Side-chain swaps in a nanobody designed against a gamma-glutamylcyclotransferase family protein

The target, a gamma-glutamylcyclotransferase family protein from Tylenchina, had the sequence: MTYERHLVFLYGTLKTGEPNHHVLNNPDTGVHELIGIGHTIEKFTLVIATQFNIPFLLNEPGKGHQITGEIYSVDEKKLAELDRLEDYPNLYKREKHSIKMINDEVLHAWIYLLPIWSEEIVQTASAPLQIYNSNGPHGRVLEKTKILEIMERENLNLFQLIKGTQEI

The starting binder, a nanobody of 119 residues, had the sequence: QVQLVESGGGLVQAGGSLRLSCAASGISLSNYDMGWYRQAPGKERELVAGILSYEDKTYYADSVKGRFTISRDNAKNTVYLQMNSLKPEDTAVYYCAAINPSGFRISYWGQGTQVTVSS

This is the structural model for those sequences.
Amino acid sequence: MTYERHLVFLYGTLKTGEPNHHVLNNPDTGVHELIGIGHTIEKFTLVIATQFNIPFLLNEPGKGHQITGEIYSVDEKKLAELDRLEDYPNLYKREKHSIKMINDEVLHAWIYLLPIWSEEIVQTASAPLQIYNSNGPHGRVLEKTKILEIMERENLNLFQLIKGTQEI
Amino acid sequence: QVQLVESGGGLVQAGGSLRLSCAASGISLSNYDMGWYRQAPGKERELVAGILSYEDKTYYADSVKGRFTISRDNAKNTVYLQMNSLKPEDTAVYYCAAINPSGFRISYWGQGTQVTVSS
Repeated sequence: MTYERHLVFLYGTLKTGEPNHHVLNNPDTGVHELIGIGHTIEKFTLVIATQFNIPFLLNEPGKGHQITGEIYSVDEKKLAELDRLEDYPNLYKREKHSIKMINDEVLHAWIYLLPIWSEEIVQTASAPLQIYNSNGPHGRVLEKTKILEIMERENLNLFQLIKGTQEI
Repeated sequence: QVQLVESGGGLVQAGGSLRLSCAASGISLSNYDMGWYRQAPGKERELVAGILSYEDKTYYADSVKGRFTISRDNAKNTVYLQMNSLKPEDTAVYYCAAINPSGFRISYWGQGTQVTVSS
């Protein structure tokens, strides 16, 4: 029987075929069901920023594009795991927004949004995107082992790069 | 409560081997990139080996390539570091770390295990 379920709209690395999708599939961290594909009714700024191939959805409603992504039904345990992955509430915040599905149904789903961002994000941001694909022509460092190598070599703190402040 | 508990450290002669283990509780290791870090006295902590949560791709520092092997056993929620051909410069406290694969920040650290390599 169903316990409380949450709809979550995913636009980045958690989508089907993207690098972190396996977090959704891990049965040890809860259950999920793909509901379908849709787009946000509200416009947002989706960019890739920093020297790394990492998507950010900026909390700038009314700017950018209607964002294409996937809607999942998840239980409380999976939502908690997604919150950990997104570093909620320290890095991302989540809000409910309306999603228009391909079948014209409108659903209300959680979306993770970056509420505060540094000049590094502004200066390095790609053009606004409608959809994120990790294999797109971004010209950014894609390989995770290379990302770890660069961060270690350059003593980088990604949280500080993104927010411009210390971790809280 | 999340815990990472390292074991397998000790005193070994140069040229010897040790296998470190890091057992996790409170998280599923398969959702994290995992790293072994080490810190010698008076030095900063450094990433020695990493294993990604997806595809099990690995990273090694140049100083340990060919000698150390990182692996994981998701059924046991444990990550390992096999250390062969040990050298005195490998002497350090070794820490297990769980790395957030989305934000690349270290979410959890272990307490560390001492490895001492005598000449």

The site was built mainly from helices and loops. The nanobody's CDR1 loop lay against target V23, N26, T29 and E81, while CDR2 reached target H22 and the stretch from E143 to E149. CDR3 met hydrophobic target residues, including I54 and L85, beside the acidic D87 and E167. Residues are numbered sequentially along each chain, without an antibody numbering scheme.

Nothing was tested at the bench, and all structures and effects on binding were computed. A script made each variant by swapping binder residues in the parent, the best design at that point.

The first variant combined K to L at position 57, T to N at position 58 and S to G at position 102, and was predicted to hurt binding badly. Binder position 57 lost its salt bridge to target E143, while the other two positions gave up only glancing contacts. These modest changes did not explain so large a drop, and no single swap could be blamed.

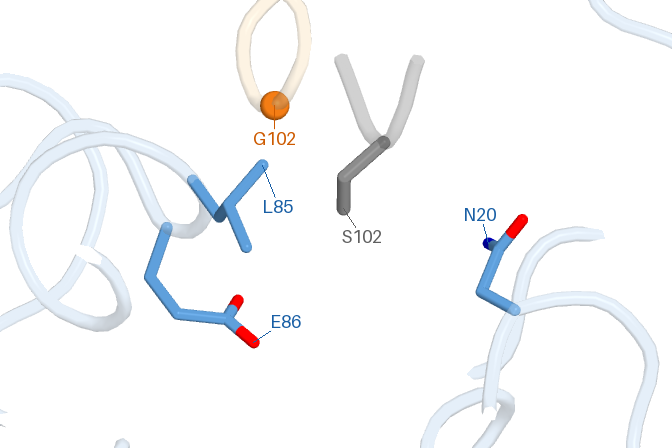
The swap of S to G at position 102, with the old side chain in gray, the new one in orange and target N20, L85 and E86 in blue. Dashes in these pictures mark polar contacts in a single prediction; the text counts only contacts that most of the models share.

After S to D at position 30, Y to F at position 54 and P to E at position 101, predicted affinity stood below the parent's. Binder P101 had rested on target L85 and made a backbone hydrogen bond to target K144, whereas glutamate only grazed them. Binder D30 lost the hydrogen bond to target N26, although binder F54 still met target H22. Replacing a rigid, nonpolar ring with a charge beside a leucine may have contributed.

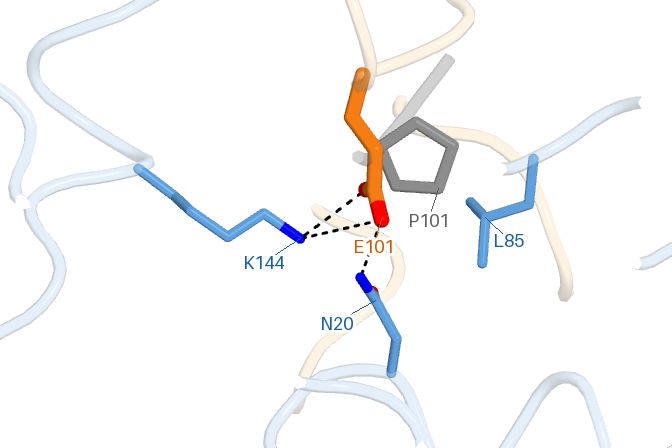
P to E at position 101, with target N20, L85 and K144.

In the variant with L to T at position 52, E to R at position 55 and R to Q at position 105, modelled binding was essentially unchanged, and the parent was kept. Binder T52 retained little of the leucine's packing against target K144 and T145, and position 55 had no steady partner either way. Binder Q105 lost the salt bridges to target D87 and E167, suggesting that these were dispensable.

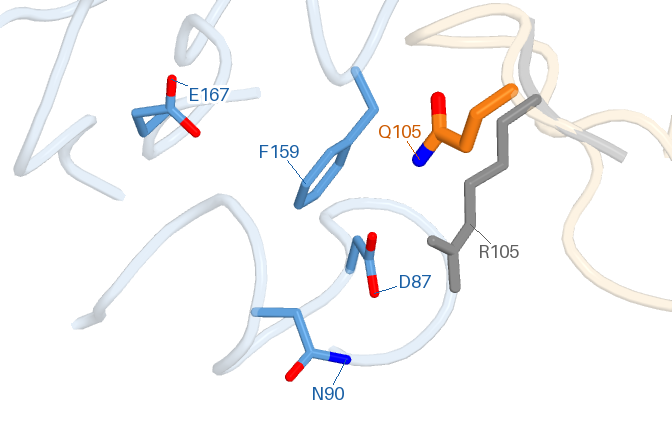
R to Q at position 105, with target D87, N90, F159 and E167.

Applied alone, S to R at position 102 favored binding in the prediction. The serine had only brushed the target, but the arginine lay against target L85 and E86 and formed a salt bridge with the latter. Its length and positive charge probably let it use an acid that serine could not engage. This variant became the parent.

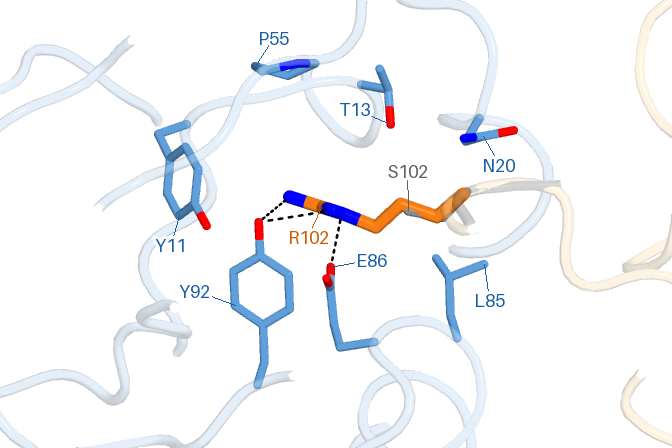
S to R at position 102, with target Y11, T13, N20, P55, L85, E86 and Y92.

Combining L to A at position 29, K to P at position 57 and R to S at position 102 was predicted to hurt binding. The return to serine undid the previous gain, removing the salt bridge to target E86, and was the likeliest cause. Binder P57 traded the pairing with target E143 for contact with T145, and binder D33 lost a salt bridge to target K144. Binder position 29 had no steady contact before or after.

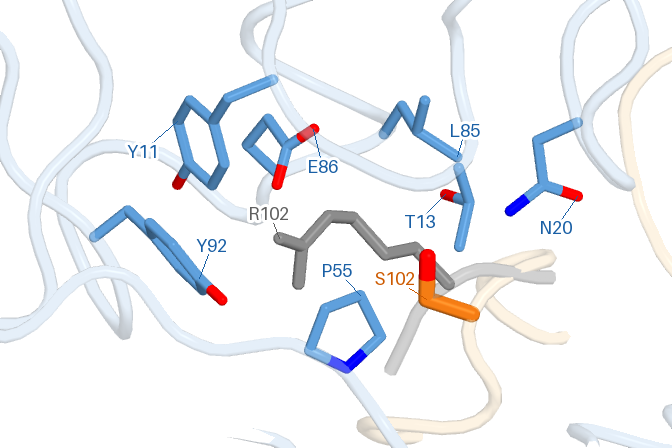
R to S at position 102, with target Y11, T13, N20, P55, L85, E86 and Y92.

With Y to R at position 54, T to K at position 58 and F to R at position 104, computed affinity fell far below the parent's. Binder Y54 had leaned on target P19 and H22, and binder F104 had lain near target M151 and L158. The variant could not be placed reliably, so its contacts were unknown. A charge in the nonpolar surroundings of position 104 was one plausible liability.

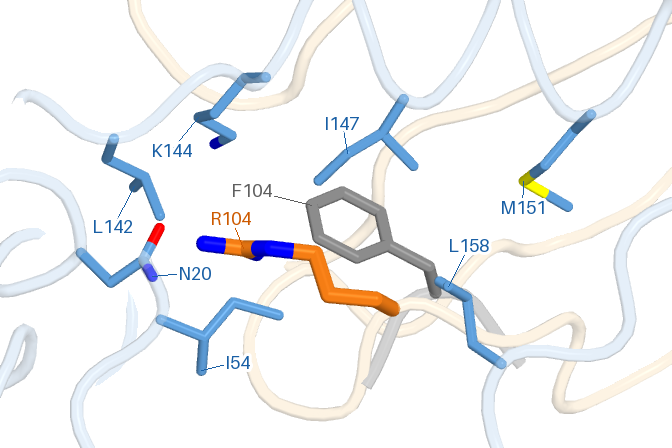
F to R at position 104, with target N20, I54, L142, K144, I147, M151 and L158.

The variant carrying Y to S at position 59, N to W at position 100 and R to N at position 105 was severely impaired in predicted binding. Binder W100 kept the hydrogen bonds to the backbone of target R84 and L85 and added packing. However, binder P101 lost its hydrogen bond to target K144 and binder R102 its contact with target L85, as though the large ring had crowded them. Binder S59 shifted from target E149 to T145, and binder N105 lost the salt bridge to target D87.

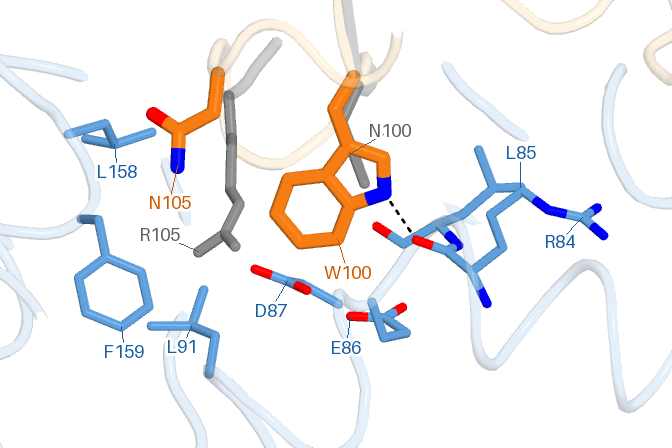
N to W at position 100 and R to N at position 105, with target R84, L85, E86, D87, L91, L158 and F159.

A related set, Y to H at position 59, N to W at position 100 and R to H at position 105, strongly disfavored modelled binding. Both histidines stayed engaged, binder H59 with target L148 and E149 and binder H105 with target D87 and F159. Yet binder R102 again came away from target L85. The shared tryptophan was the natural suspect, although it was never tried alone.

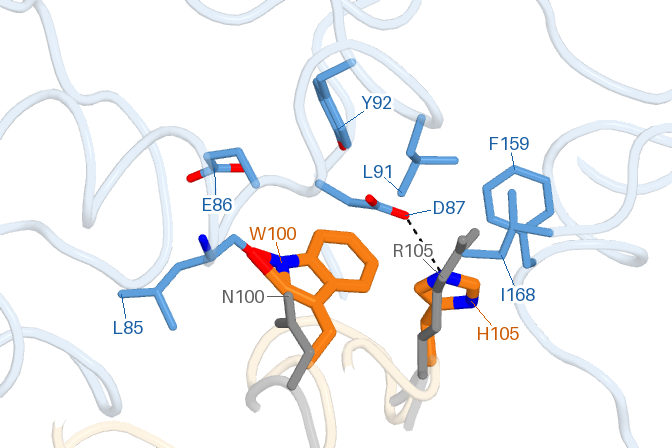
N to W at position 100 and R to H at position 105, with target L85, E86, D87, L91, Y92, F159 and I168.

Together, Y to W at position 32, N to H at position 100 and F to N at position 104 were expected to hurt binding greatly. All three made contacts: binder W32 with target R84, binder H100 with target R84, L85 and D87, and binder N104 with target D87 and F159. Binder R102, however, no longer packed against target L85 or E86. New contacts apparently could not make up for a disturbed CDR3.

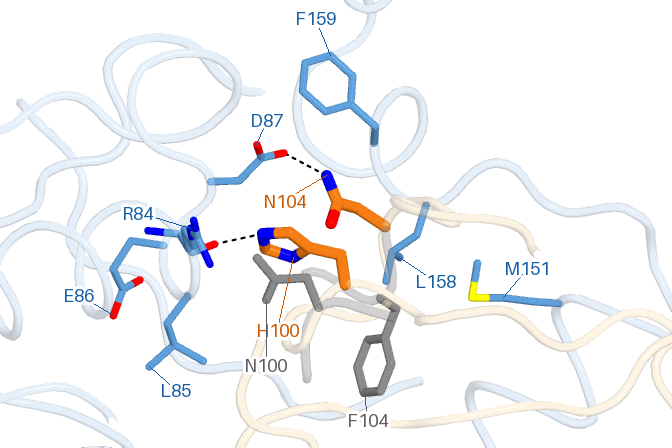
F to N at position 104 and N to H at position 100, with target R84, L85, E86, D87, M151, L158 and F159.

After S to Y at position 30, G to I at position 103 and F to W at position 104, predicted affinity stood above the parent's. Binder Y30 replaced a hydrogen bond to target N26 with packing against target H22 and N26. Binder I103 reached target L91, and binder W104 settled among target I54, K144, I147 and L148. The added nonpolar contact presumably outweighed the loss of polar links to target K144 and of binder R102's packing against target E86. All three swaps were carried forward.

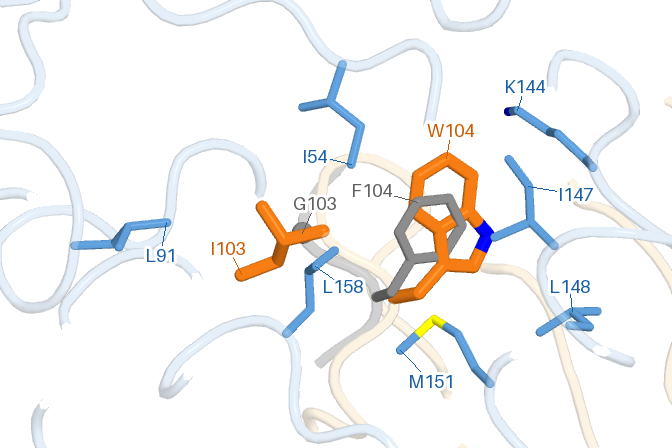
F to W at position 104 and G to I at position 103, with target I54, L91, K144, I147, L148, M151 and L158.

The variant with only K to D at position 57 was about unchanged in computed binding and was not retained. Reversing the charge removed the salt bridge to target E143 and left a faint contact with target T145, while binder W104 shifted from target L148 to L142. The salt bridge seemed to contribute little, as is common where water competes for both charges.

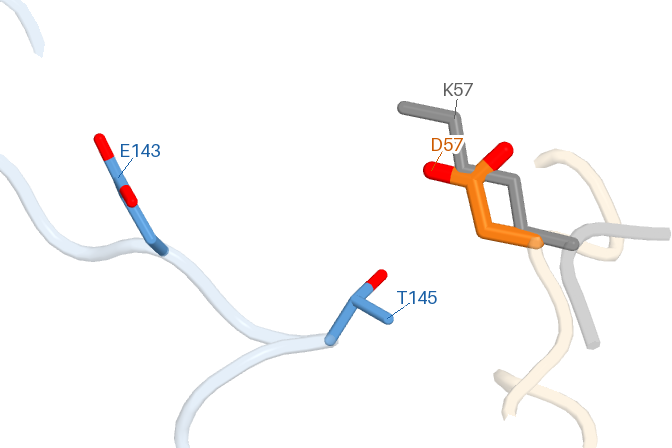
K to D at position 57, with target E143 and T145.

On its own, W to F at position 104 was neutral for predicted binding, so the parent kept tryptophan. The smaller ring held on to target K144 and I147 and exchanged target I54 and L148 for M151. Either aromatic residue appeared adequate here, which suggested that the earlier gain owed more to binder Y30, I103 or both.

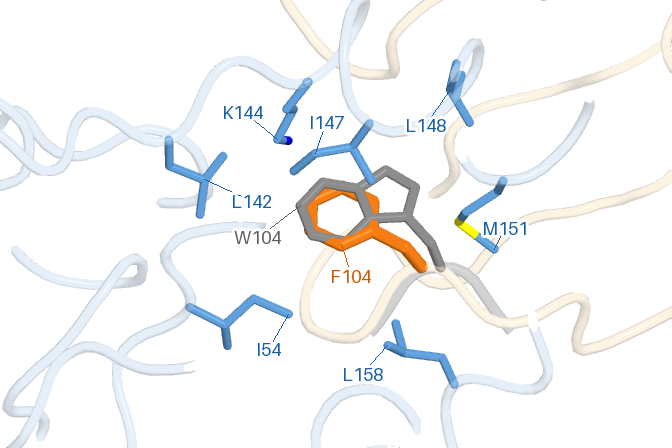
W to F at position 104, with target I54, L142, K144, I147, L148, M151 and L158.

Swapping L to T at position 52, D to G at position 56 and K to D at position 57 seemed to make little difference to modelled binding, and the parent stayed. Binder T52 loosened the contact with target K144 and T145, binder D57 lay against target T145 instead of pairing with E143, and position 56 remained unengaged. This part of CDR2 appeared tolerant.

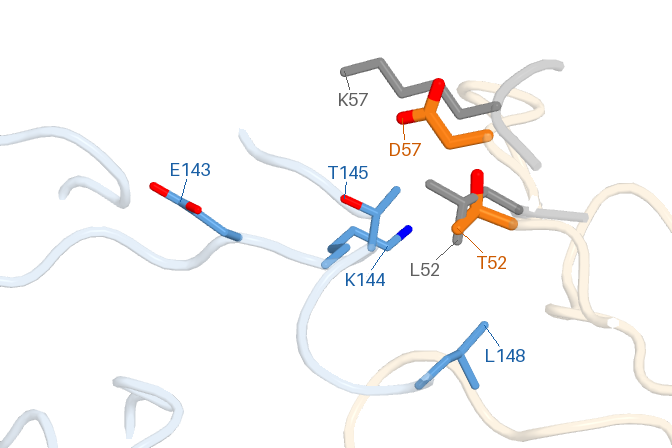
L to T at position 52 and K to D at position 57, with target E143, K144, T145 and L148.

Following S to T at position 28, expected affinity dropped below the parent's. The serine had hydrogen bonded to target N26, whereas the threonine pressed against target T29. Binder N31 also lost its packing against target N26 and its hydrogen bond to target T29. Threonine keeps the hydroxyl, so its extra methyl group probably upset a closely fitted polar network.

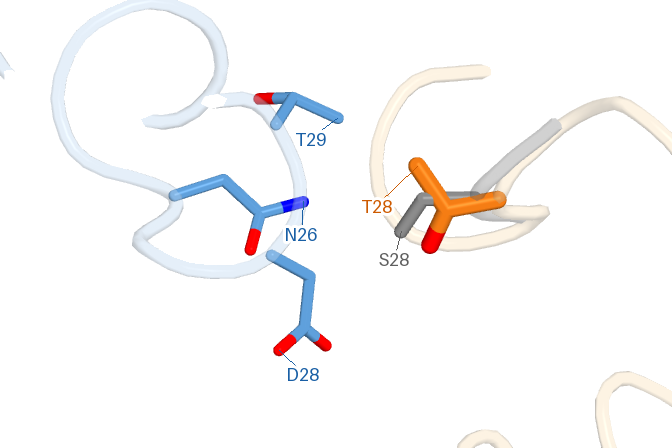
S to T at position 28, with target N26, D28 and T29.

In the variant with N to L at position 31, N to F at position 100 and R to K at position 102, predicted binding was heavily impaired. Binder L31 could not make the asparagine's hydrogen bonds to target N26, T29 and E81, and binder F100 lost those to the backbone of target R84 and L85. Binder K102 kept the salt bridge to target E86 but lacked the hydrogen bonds that this parent's arginine made to target Y92 and the P55 backbone. Binder S28 and S53 lost hydrogen bonds too, so the damage was probably cumulative.

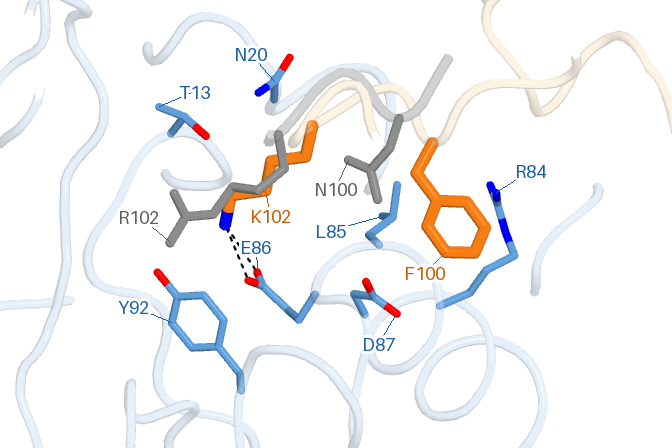
R to K at position 102 and N to F at position 100, with target T13, N20, R84, L85, E86, D87 and Y92.

Applied to the parent, Y to F at position 30, Y to L at position 54 and Y to R at position 59 were computed to be neutral for binding and were not kept. Binder F30 and L54 preserved the tyrosines' packing around target H22, implying that neither hydroxyl was needed. Binder R59 left target E149 for L148 and a salt bridge with E152, a gain perhaps offset when binder L47 lost its backbone hydrogen bond to the same glutamate.

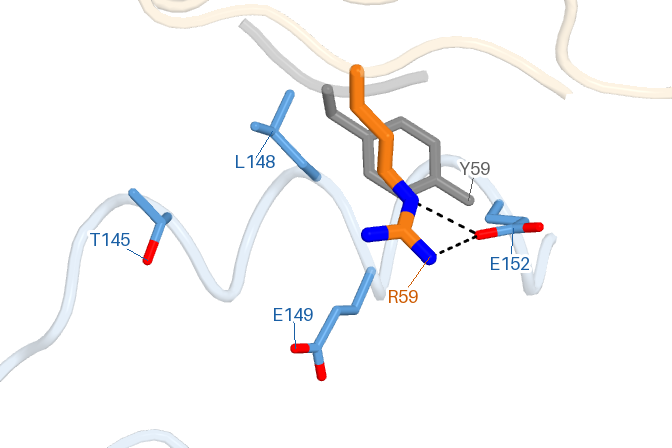
Y to R at position 59, with target T145, L148, E149 and E152.

The combination of L to M at position 52, S to Y at position 53 and R to I at position 105 was predicted neither to help nor to hurt, leaving the parent in place. Binder M52 still touched target K144, and binder Y53 lay against target H22 without the serine's hydrogen bond, while binder Y54 lost that contact. Binder I105 packed against target D87 and F159, again suggesting that the arginine's salt bridges were replaceable.

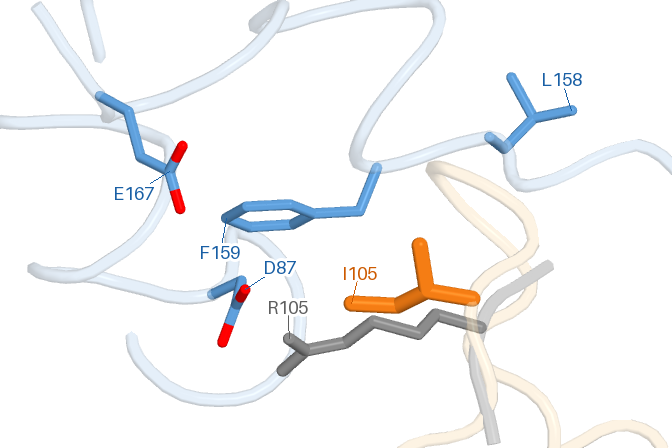
R to I at position 105, with target D87, L158, F159 and E167.

After D to N at position 33, Y to P at position 54 and W to F at position 104, modelled affinity rose above the parent's, and the swaps were kept. Binder N33 had no steady contact, binder P54 still met target H22, and binder F104 sat among target I54, L142 and I147. Elsewhere, binder I27 and L52 gained packing against target R84 and L148 respectively, and the backbone of binder S53 bonded to target K144, although polar links to target E143 and E152 were lost. Since phenylalanine alone had been neutral, the gain probably involved one or both of the other swaps, perhaps through a small resettling of the loops.

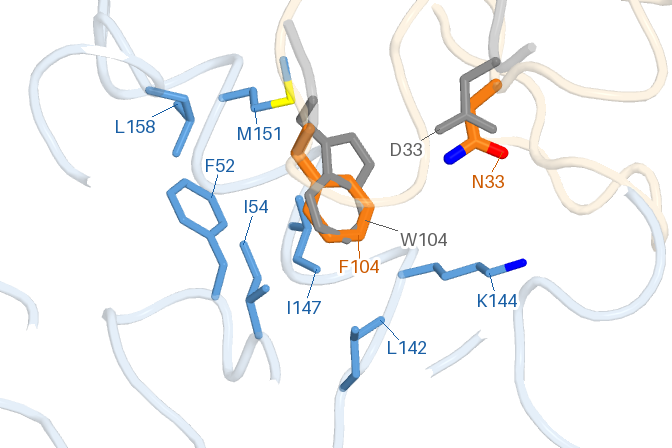
W to F at position 104 and D to N at position 33, with target F52, I54, L142, K144, I147, M151 and L158.

This variant was the best overall, with predicted binding far better than that of the start. It differed from the start by S to Y at position 30, D to N at position 33, Y to P at position 54, S to R at position 102 and G to I at position 103.

Its sequence was: QVQLVESGGGLVQAGGSLRLSCAASGISLYNYNMGWYRQAPGKERELVAGILSPEDKTYYADSVKGRFTISRDNAKNTVYLQMNSLKPEDTAVYYCAAINPRIFRISYWGQGTQVTVSS

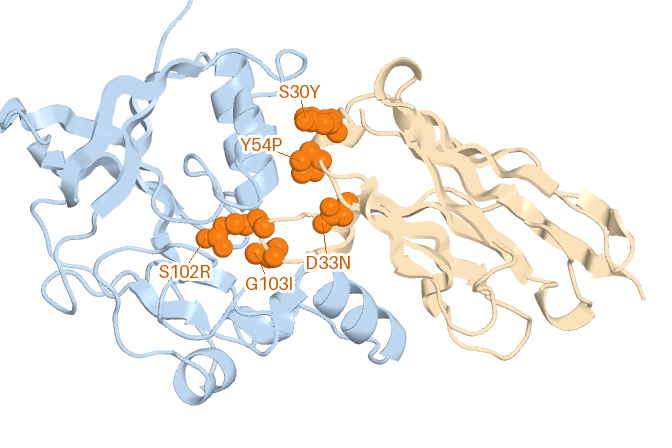
The whole final complex, with the target in pale blue, the binder in pale orange and the side chains that differ from the start as orange spheres.

The predictions favored an interface centered on CDR3. Arginine at binder position 102 was the only gain isolated by a single swap, and in the final complex it paired with target E86 and hydrogen bonded to target Y11, Y92 and the P55 backbone. The favored designs kept a small, polar asparagine at position 100 and proline at 101, both against target L85. The best placed a nonpolar isoleucine at 103 against target L91 and I162, and either phenylalanine or tryptophan served at 104 near target I147. In CDR1, the predictions favored serine at 28 and asparagine at 31 for hydrogen bonding around target N26, with an aromatic ring at 30 against target H22.

Binder positions 52, 57 and 105 tolerated quite different side chains, so their contacts appeared less worth protecting. The changes to avoid were threonine at 28 and, with less certainty because they came in combinations, an aromatic residue at 100, glutamate at 101, leucine at 31 and a polar or charged residue at 104. Overall, the predictions favored added nonpolar packing where it left the CDR1 hydrogen bonds intact and binder R102 seated against target L85.